A tryptophan in a loop, with a tyrosine on one side and a glycine on the other, marked the binding site on the target, a bacterial transcriptional regulator. The binder was a nanobody of 121 residues. Structures and changes in binding were all predicted by computer, and none was measured at the bench.

Target sequence: MPMIATFYGIVIYMYWGDHPPPHLHAIYGGEEAILSIETGEIIAGALSRRTHRLVREWIILRQAELLDNWRKAENFVPLERVPGPDDADPDQNS

Starting nanobody: QVQLQESGGGLVQPGGSLRLSCAASGRIRSIHHASWFRQAPGKEREFVAVAIKLGGRTFYADSVQGRFTVSRDDAKNTVYLQMNSLKPEDTAVYYCAIGAYLDDGENQEYWGQGTQVTVSS

Residues are numbered sequentially along each chain, not by an antibody scheme. In the starting model, the nanobody's framework residues F37 and F47 met target W16. From CDR1, H32 touched target I27, and H33 lay against P2, Y13 and Y15. CDR2 reached from target D18 to G45, while CDR3 met the G29–G30 turn and the amino terminus. Each candidate was made from the best design so far, called the parent, and compared with it. All replacements were in the nanobody.

Following I52L+L54M+E109Q, predicted binding was greatly reduced, and the candidate could not be placed reliably on the target. In the parent, I52 of CDR2 rested on target Y15 and H25, L54 on E32, A33, I34 and G45, and E109 of CDR3 on M1 and M3. Even conservative replacements alter shape or charge, and this combination may have disturbed a close fit.

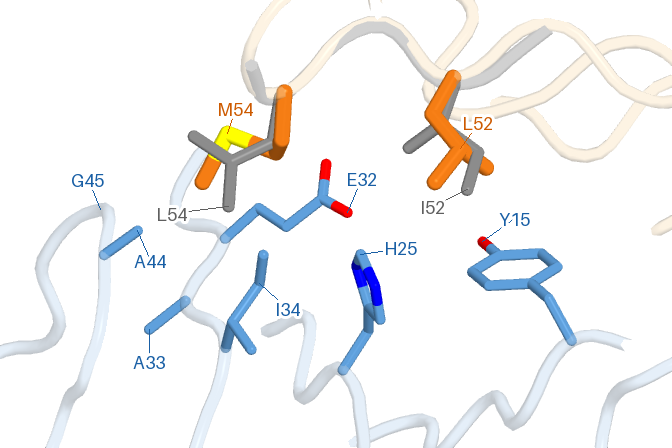
L54M and I52L laid onto the parent's pose near target Y15, H25 and I34, with old side chains gray, new ones orange and target residues blue. Dashes in these pictures mark polar contacts in a single prediction; some don't hold up in repeat predictions, and the text doesn't count them.

The model estimated that L54K+R57K+Y110F sharply diminished binding, leaving no credible complex. R57 in CDR2 had formed a salt bridge with target D18, which lysine could in principle preserve, and Y110 in CDR3 had no regular partner. Suspicion therefore fell on K54, which would bring a charge against target A33 and I34.

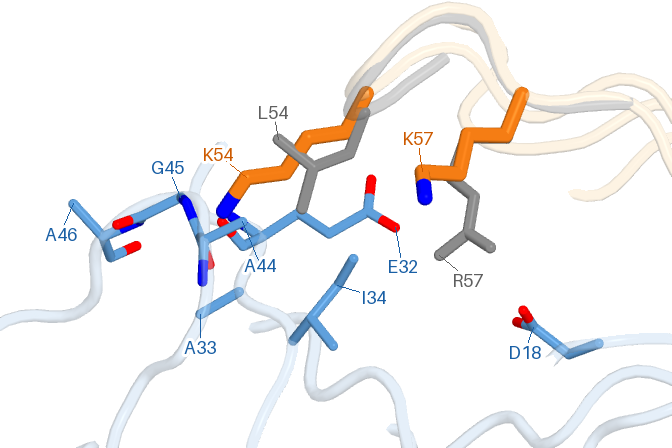
L54K and R57K laid onto the parent's pose near target D18, E32 and I34.

Relative to the parent, H32Y+I52F+Y101D made the predicted interaction far weaker, and its geometry uncertain. Larger rings replaced H32, beside target I27, and I52, beside Y15 and H25, while Y101 of CDR3 gave up the ring that had covered target G29 and G30. Crowding was one possible cause.

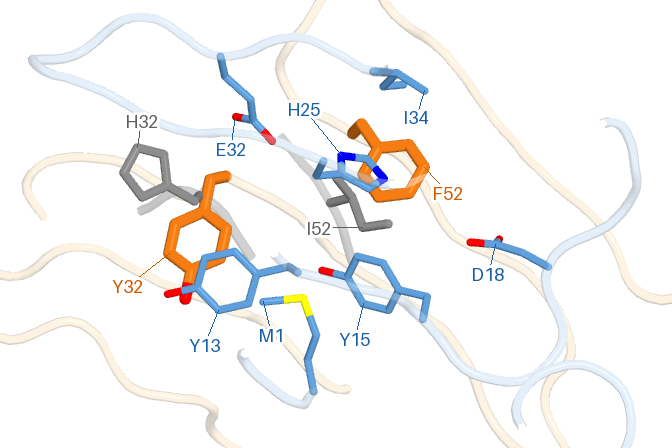
I52F and H32Y, shown with target Y13, Y15, H25 and E32.

With A97P+Y101V+E109S, computed binding fell steeply, and no dependable arrangement emerged. The side chains meeting the target's glycine turn and its M1 and M3 were both shortened. A97 had no consistent contact, but proline lacks a backbone amide hydrogen and may have distorted the base of CDR3.

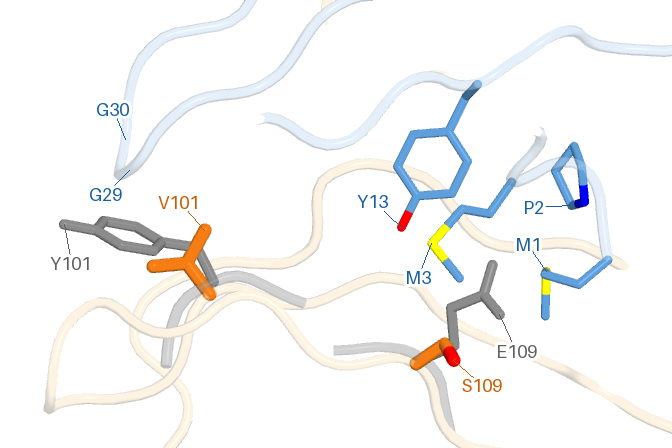
E109S and Y101V laid onto the parent's pose near target M1, M3, G29 and G30.

V50S+I52P+L54V was estimated to diminish binding severely, and the model could not settle on a complex. All three CDR2 positions lost nonpolar bulk: V50 against target Y15, I52 against Y15 and H25, and L54 against the patch around I34. Less buried surface, or a backbone strained by proline, could have been responsible.

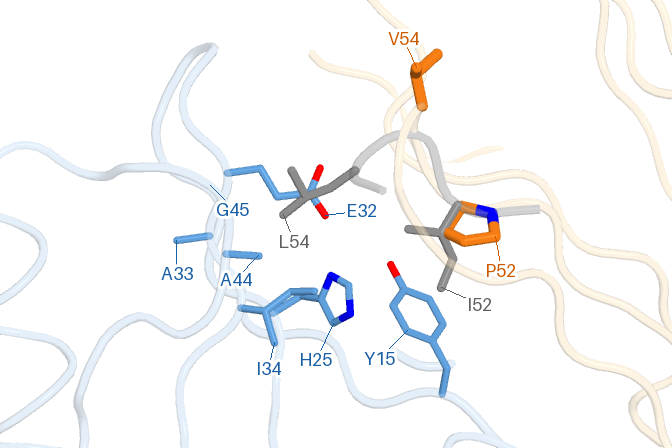
I52P and L54V laid onto the parent's pose near target Y15, H25 and I34.

Compared with the parent, Y101T+Y110G gave a weaker predicted interaction. T101 traded the ring's contact with target G29 and G30 for a hydrogen bond to the G29 backbone, and G110 only grazed M1. The new bond did not rescue the pair, perhaps because glycine at 110 loosened CDR3.

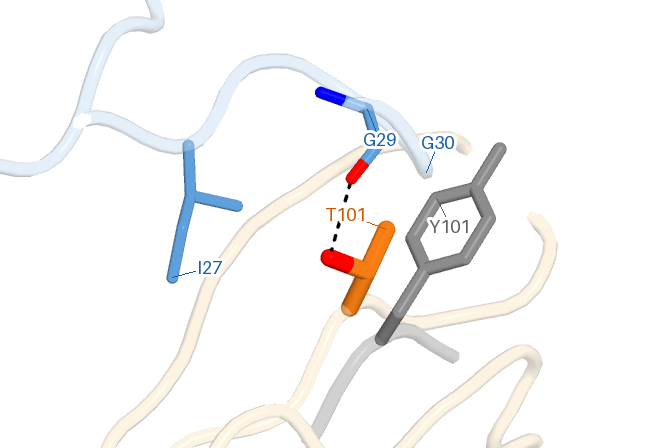
Y101T beside target I27, G29 and G30.

After L54D+F59T+Y101S, modelled binding was greatly reduced, with no trustworthy placement. F59 in CDR2 had lain over target G17 and D18, and both its ring and that of Y101 were removed. D54 would also face nonpolar I34 and acidic E32 on the target, probably a poor setting for a carboxylate.

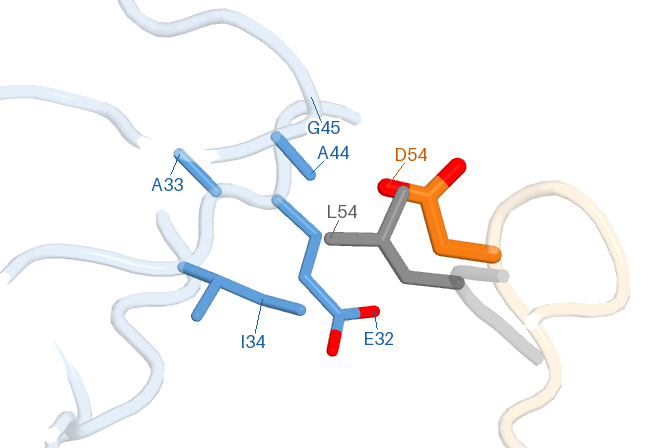
L54D beside target E32, A33, I34 and G45.

The model estimated that F59E+N107Y sharply diminished binding, and it found no convincing orientation. E59 would put a negative charge near target D18. In CDR3, bulky Y107 replaced an asparagine that had hydrogen-bonded to the backbone of target G29. Either replacement could have been costly.

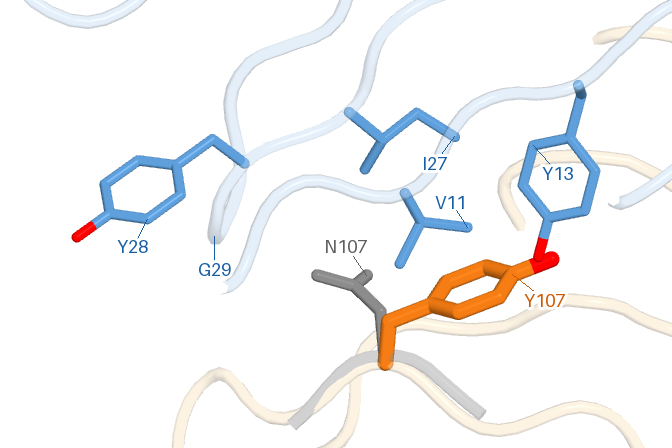
N107Y laid onto the parent's pose near target I27, Y28 and G29.

Relative to the parent, G99A+N107D made the predicted interaction stronger. In CDR3, the new methyl group of A99 settled against target Y13, which glycine had only brushed. D107 kept a hydrogen bond to the G29 backbone and added contact with I27 and G29; a carboxylate is a good acceptor for exposed backbone amides. CDR1 gained hydrogen bonds from H32 to the target's G29 backbone and from H33 to Y15. These gains apparently outweighed the losses, which included the salt bridge from R57 to target D18. The candidate became the parent.

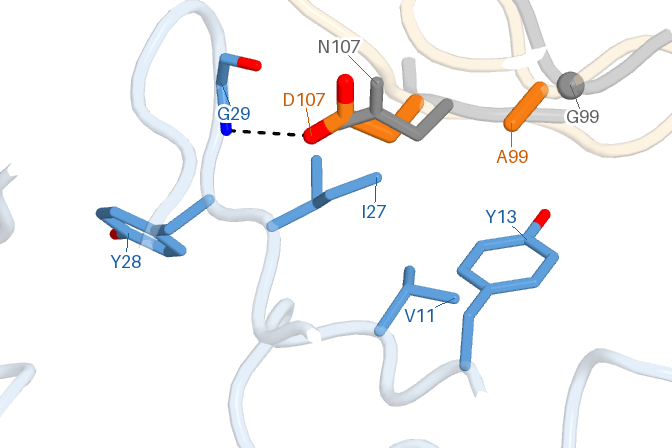
N107D and G99A beside target Y13, I27 and G29.

Following A99L+Y101L+E109D, predicted binding was reduced. L99 reached target I27 as well as Y13, but nanobody D107 lost its own contact with I27, suggesting competition for that space. L101 met target G29 but no longer G30, and the shorter D109 scarcely reached M3.

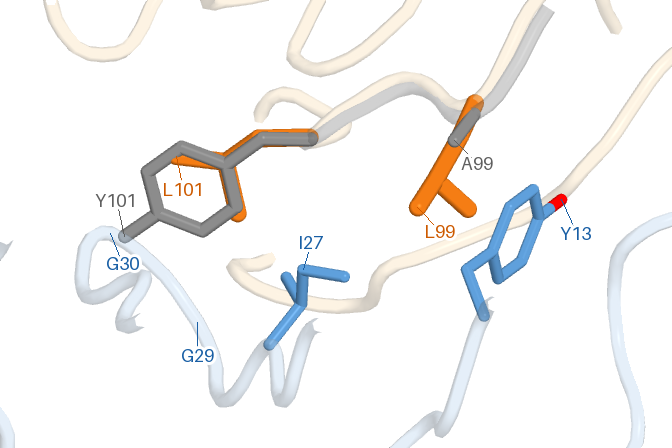
A99L and Y101L beside target Y13, I27, G29 and G30.

By the model's estimate, A99D+Y101S+D107N diminished binding greatly. None of the three positions held on to its partners among target Y13, I27, G29 and G30. The disruption spread, separating nanobody H33 from target E32 and F37 from W16. A charge where alanine had met the Y13 ring was a plausible trigger, although it was not tested alone.

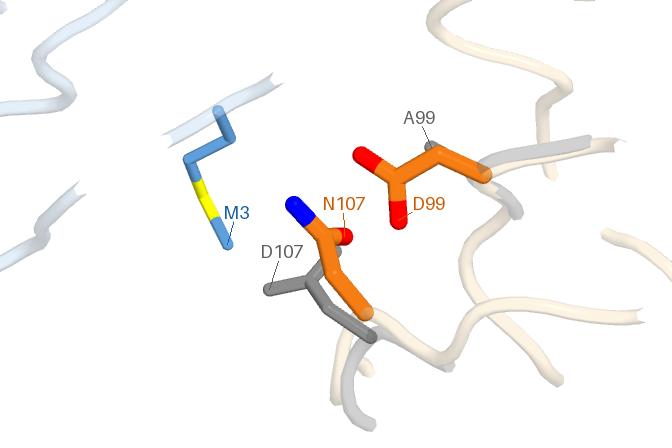
D107N and A99D with target M3, the parent laid onto the candidate's pose.

Against the same parent, Y101N+E109W made the computed interaction far weaker and left the docking unresolved. Y101 had covered the target's glycine turn, and E109 had touched M3. A large, rigid indole may not have fitted where the flexible glutamate lay.

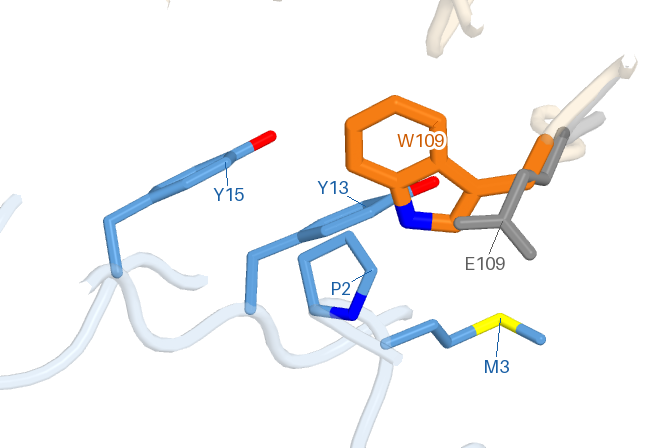
E109W laid onto the parent's pose near target P2, M3, Y13 and Y15.

Following G55D+R57K+Q108L, predicted binding was enhanced. D55 in CDR2 and L108 in CDR3 made only glancing contacts, with target I34 and Y13 respectively, and K57 dropped the contact arginine had by then made with I34. These changes did little to explain the gain. A possible contribution came from D107, which now hydrogen-bonded to the backbone of target G30 as well as G29, although H32 lost its bond to G29. All three replacements passed into the new parent.

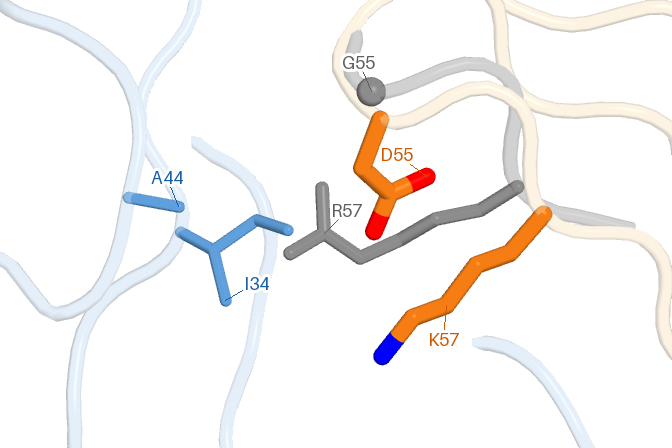
R57K and G55D near target I34 and A44.

The model estimated that G105Y+D107L+L108F severely diminished binding, with no well-defined complex. Leucine could not reproduce the side-chain hydrogen bonding of D107 at the target's G29–G30 backbone. New rings at 105 and 108, positions that had only skimmed target G29 and Y13, may also have crowded CDR3.

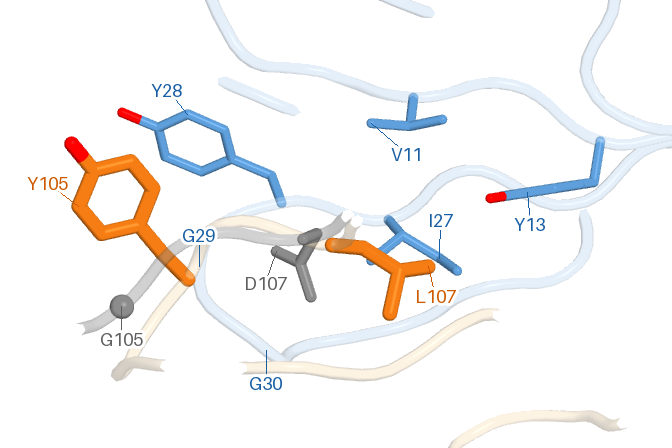
D107L and G105Y laid onto the parent's pose near target I27, G29 and G30.

Relative to the parent, H33S+D55V+E109W made the predicted interaction far weaker, and the pose unreliable. H33 had nestled among target Y13, Y15, H25 and E32, hydrogen-bonding to Y15 and E32, and serine was probably too short to do the same. D55 and E109 had made only light contacts, but W109 again added bulk near the target's amino terminus.

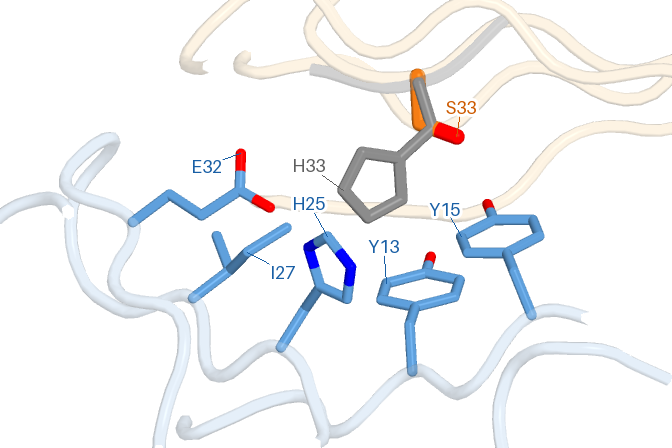
H33S laid onto the parent's pose near target Y13, Y15, H25 and E32.

With H33V+L54Y+G105S, computed binding again fell steeply, and no placement was secure. Valine removed the ring and hydrogen-bonding groups of H33. Tyrosine may have overfilled the space L54 occupied among target E32, A33, I34, A44 and G45, while serine would restrict CDR3 near target G29.

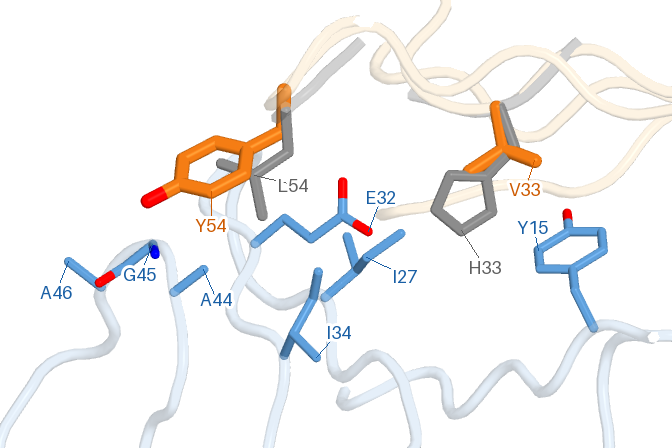
H33V and L54Y laid onto the parent's pose near target Y15, E32, I34 and A44.

The model estimated that Y101S+E106R left binding essentially unchanged. S101 merely brushed target I27 and G30, and CDR3 position 106 stayed clear of the target. Meanwhile, nanobody D107 gained contact with target Y28, and E109 with Y13, perhaps compensating for the missing ring. Y101 thus appeared dispensable in this background, but the parent was retained.

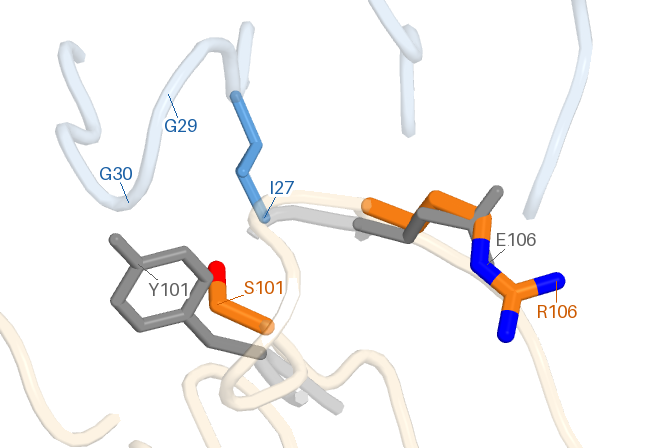
Y101S and E106R near target I27, G29 and G30.

Compared with the parent, F59L+Y101S+L102T gave a stronger predicted interaction. L59 kept contact with target D18 while releasing G17, and K57 formed a salt bridge with D18, possibly given room by the smaller neighbor. S101 behaved as before, and T102 in CDR3 stayed off the target. E109 again engaged target Y13, while I52 left Y15. The previous candidate suggested that Y101S contributed little, but F59L and L102T could not be separated. All three were carried forward.

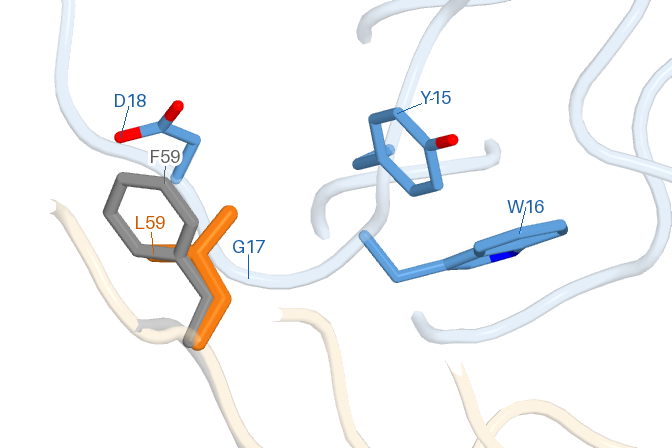
F59L beside target Y15, W16, G17 and D18.

Following I52N+L54K+D55R, predicted binding was greatly reduced, and the complex could not be modelled with confidence. Polar and charged groups replaced the hydrocarbon that I52 had set against target H25 and L54 against the I34 patch, while the charge at 55 was reversed. The cost of shedding water from these groups may have been too high.

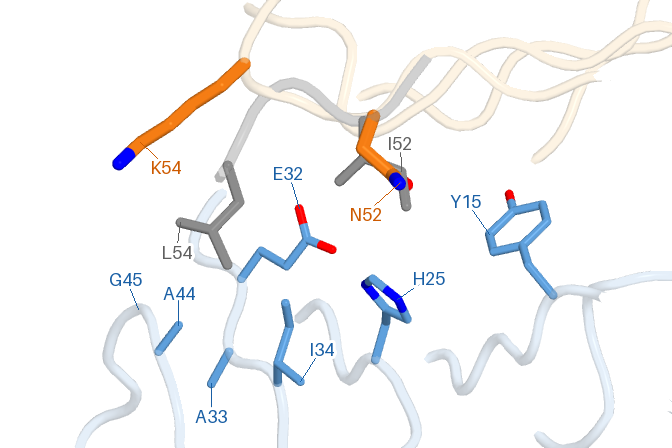
L54K and I52N laid onto the parent's pose near target H25, E32 and I34.

The best design therefore carried G55D+R57K+F59L+G99A+Y101S+L102T+N107D+Q108L. Its predicted binding was far better than that of the starting nanobody, and its interface was modelled with confidence.

Best design: QVQLQESGGGLVQPGGSLRLSCAASGRIRSIHHASWFRQAPGKEREFVAVAIKLDGKTLYADSVQGRFTVSRDDAKNTVYLQMNSLKPEDTAVYYCAIAASTDDGEDLEYWGQGTQVTVSS

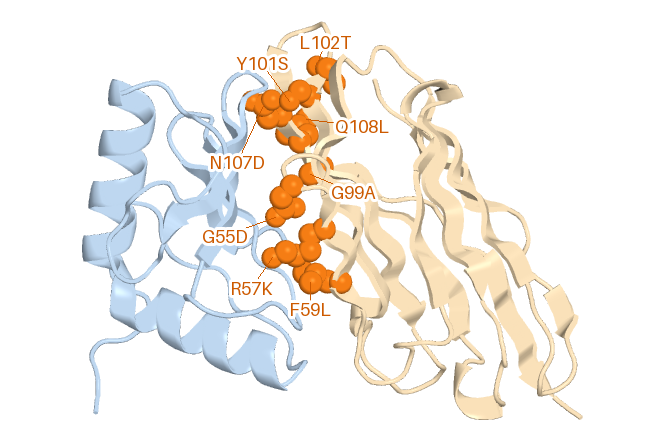
The whole final complex, with the target pale blue, the nanobody pale orange and side chains that differ from the start as orange spheres.

For this target, the predictions favored a histidine at nanobody position 33, which could both lie among the rings of target Y13, Y15 and H25 and hydrogen-bond to Y15 and E32. They favored aliphatic side chains in CDR2, with V50 on target Y15, I52 on H25 and L54 on the patch from E32 to I34 and A44 to G45. Framework F37 and F47 covered target W16 in the best design, though neither was varied.

In CDR3, the preferred arrangement was a small nonpolar A99 against target Y13, a short acidic D107 bonded to the G29–G30 backbone, and E109 near P2 and Y13. Target D18 was well served by K57 with L59 beside it, and position 101 did not need a ring.

The predictions disfavored candidates that replaced H33, I52 or L54, even conservatively, that put charge at 54 or 99 or an acid at 59, or that added bulk at 107 or 109. Because replacements always came in groups, these preferences are inferences about single positions, and they remain untested by experiment.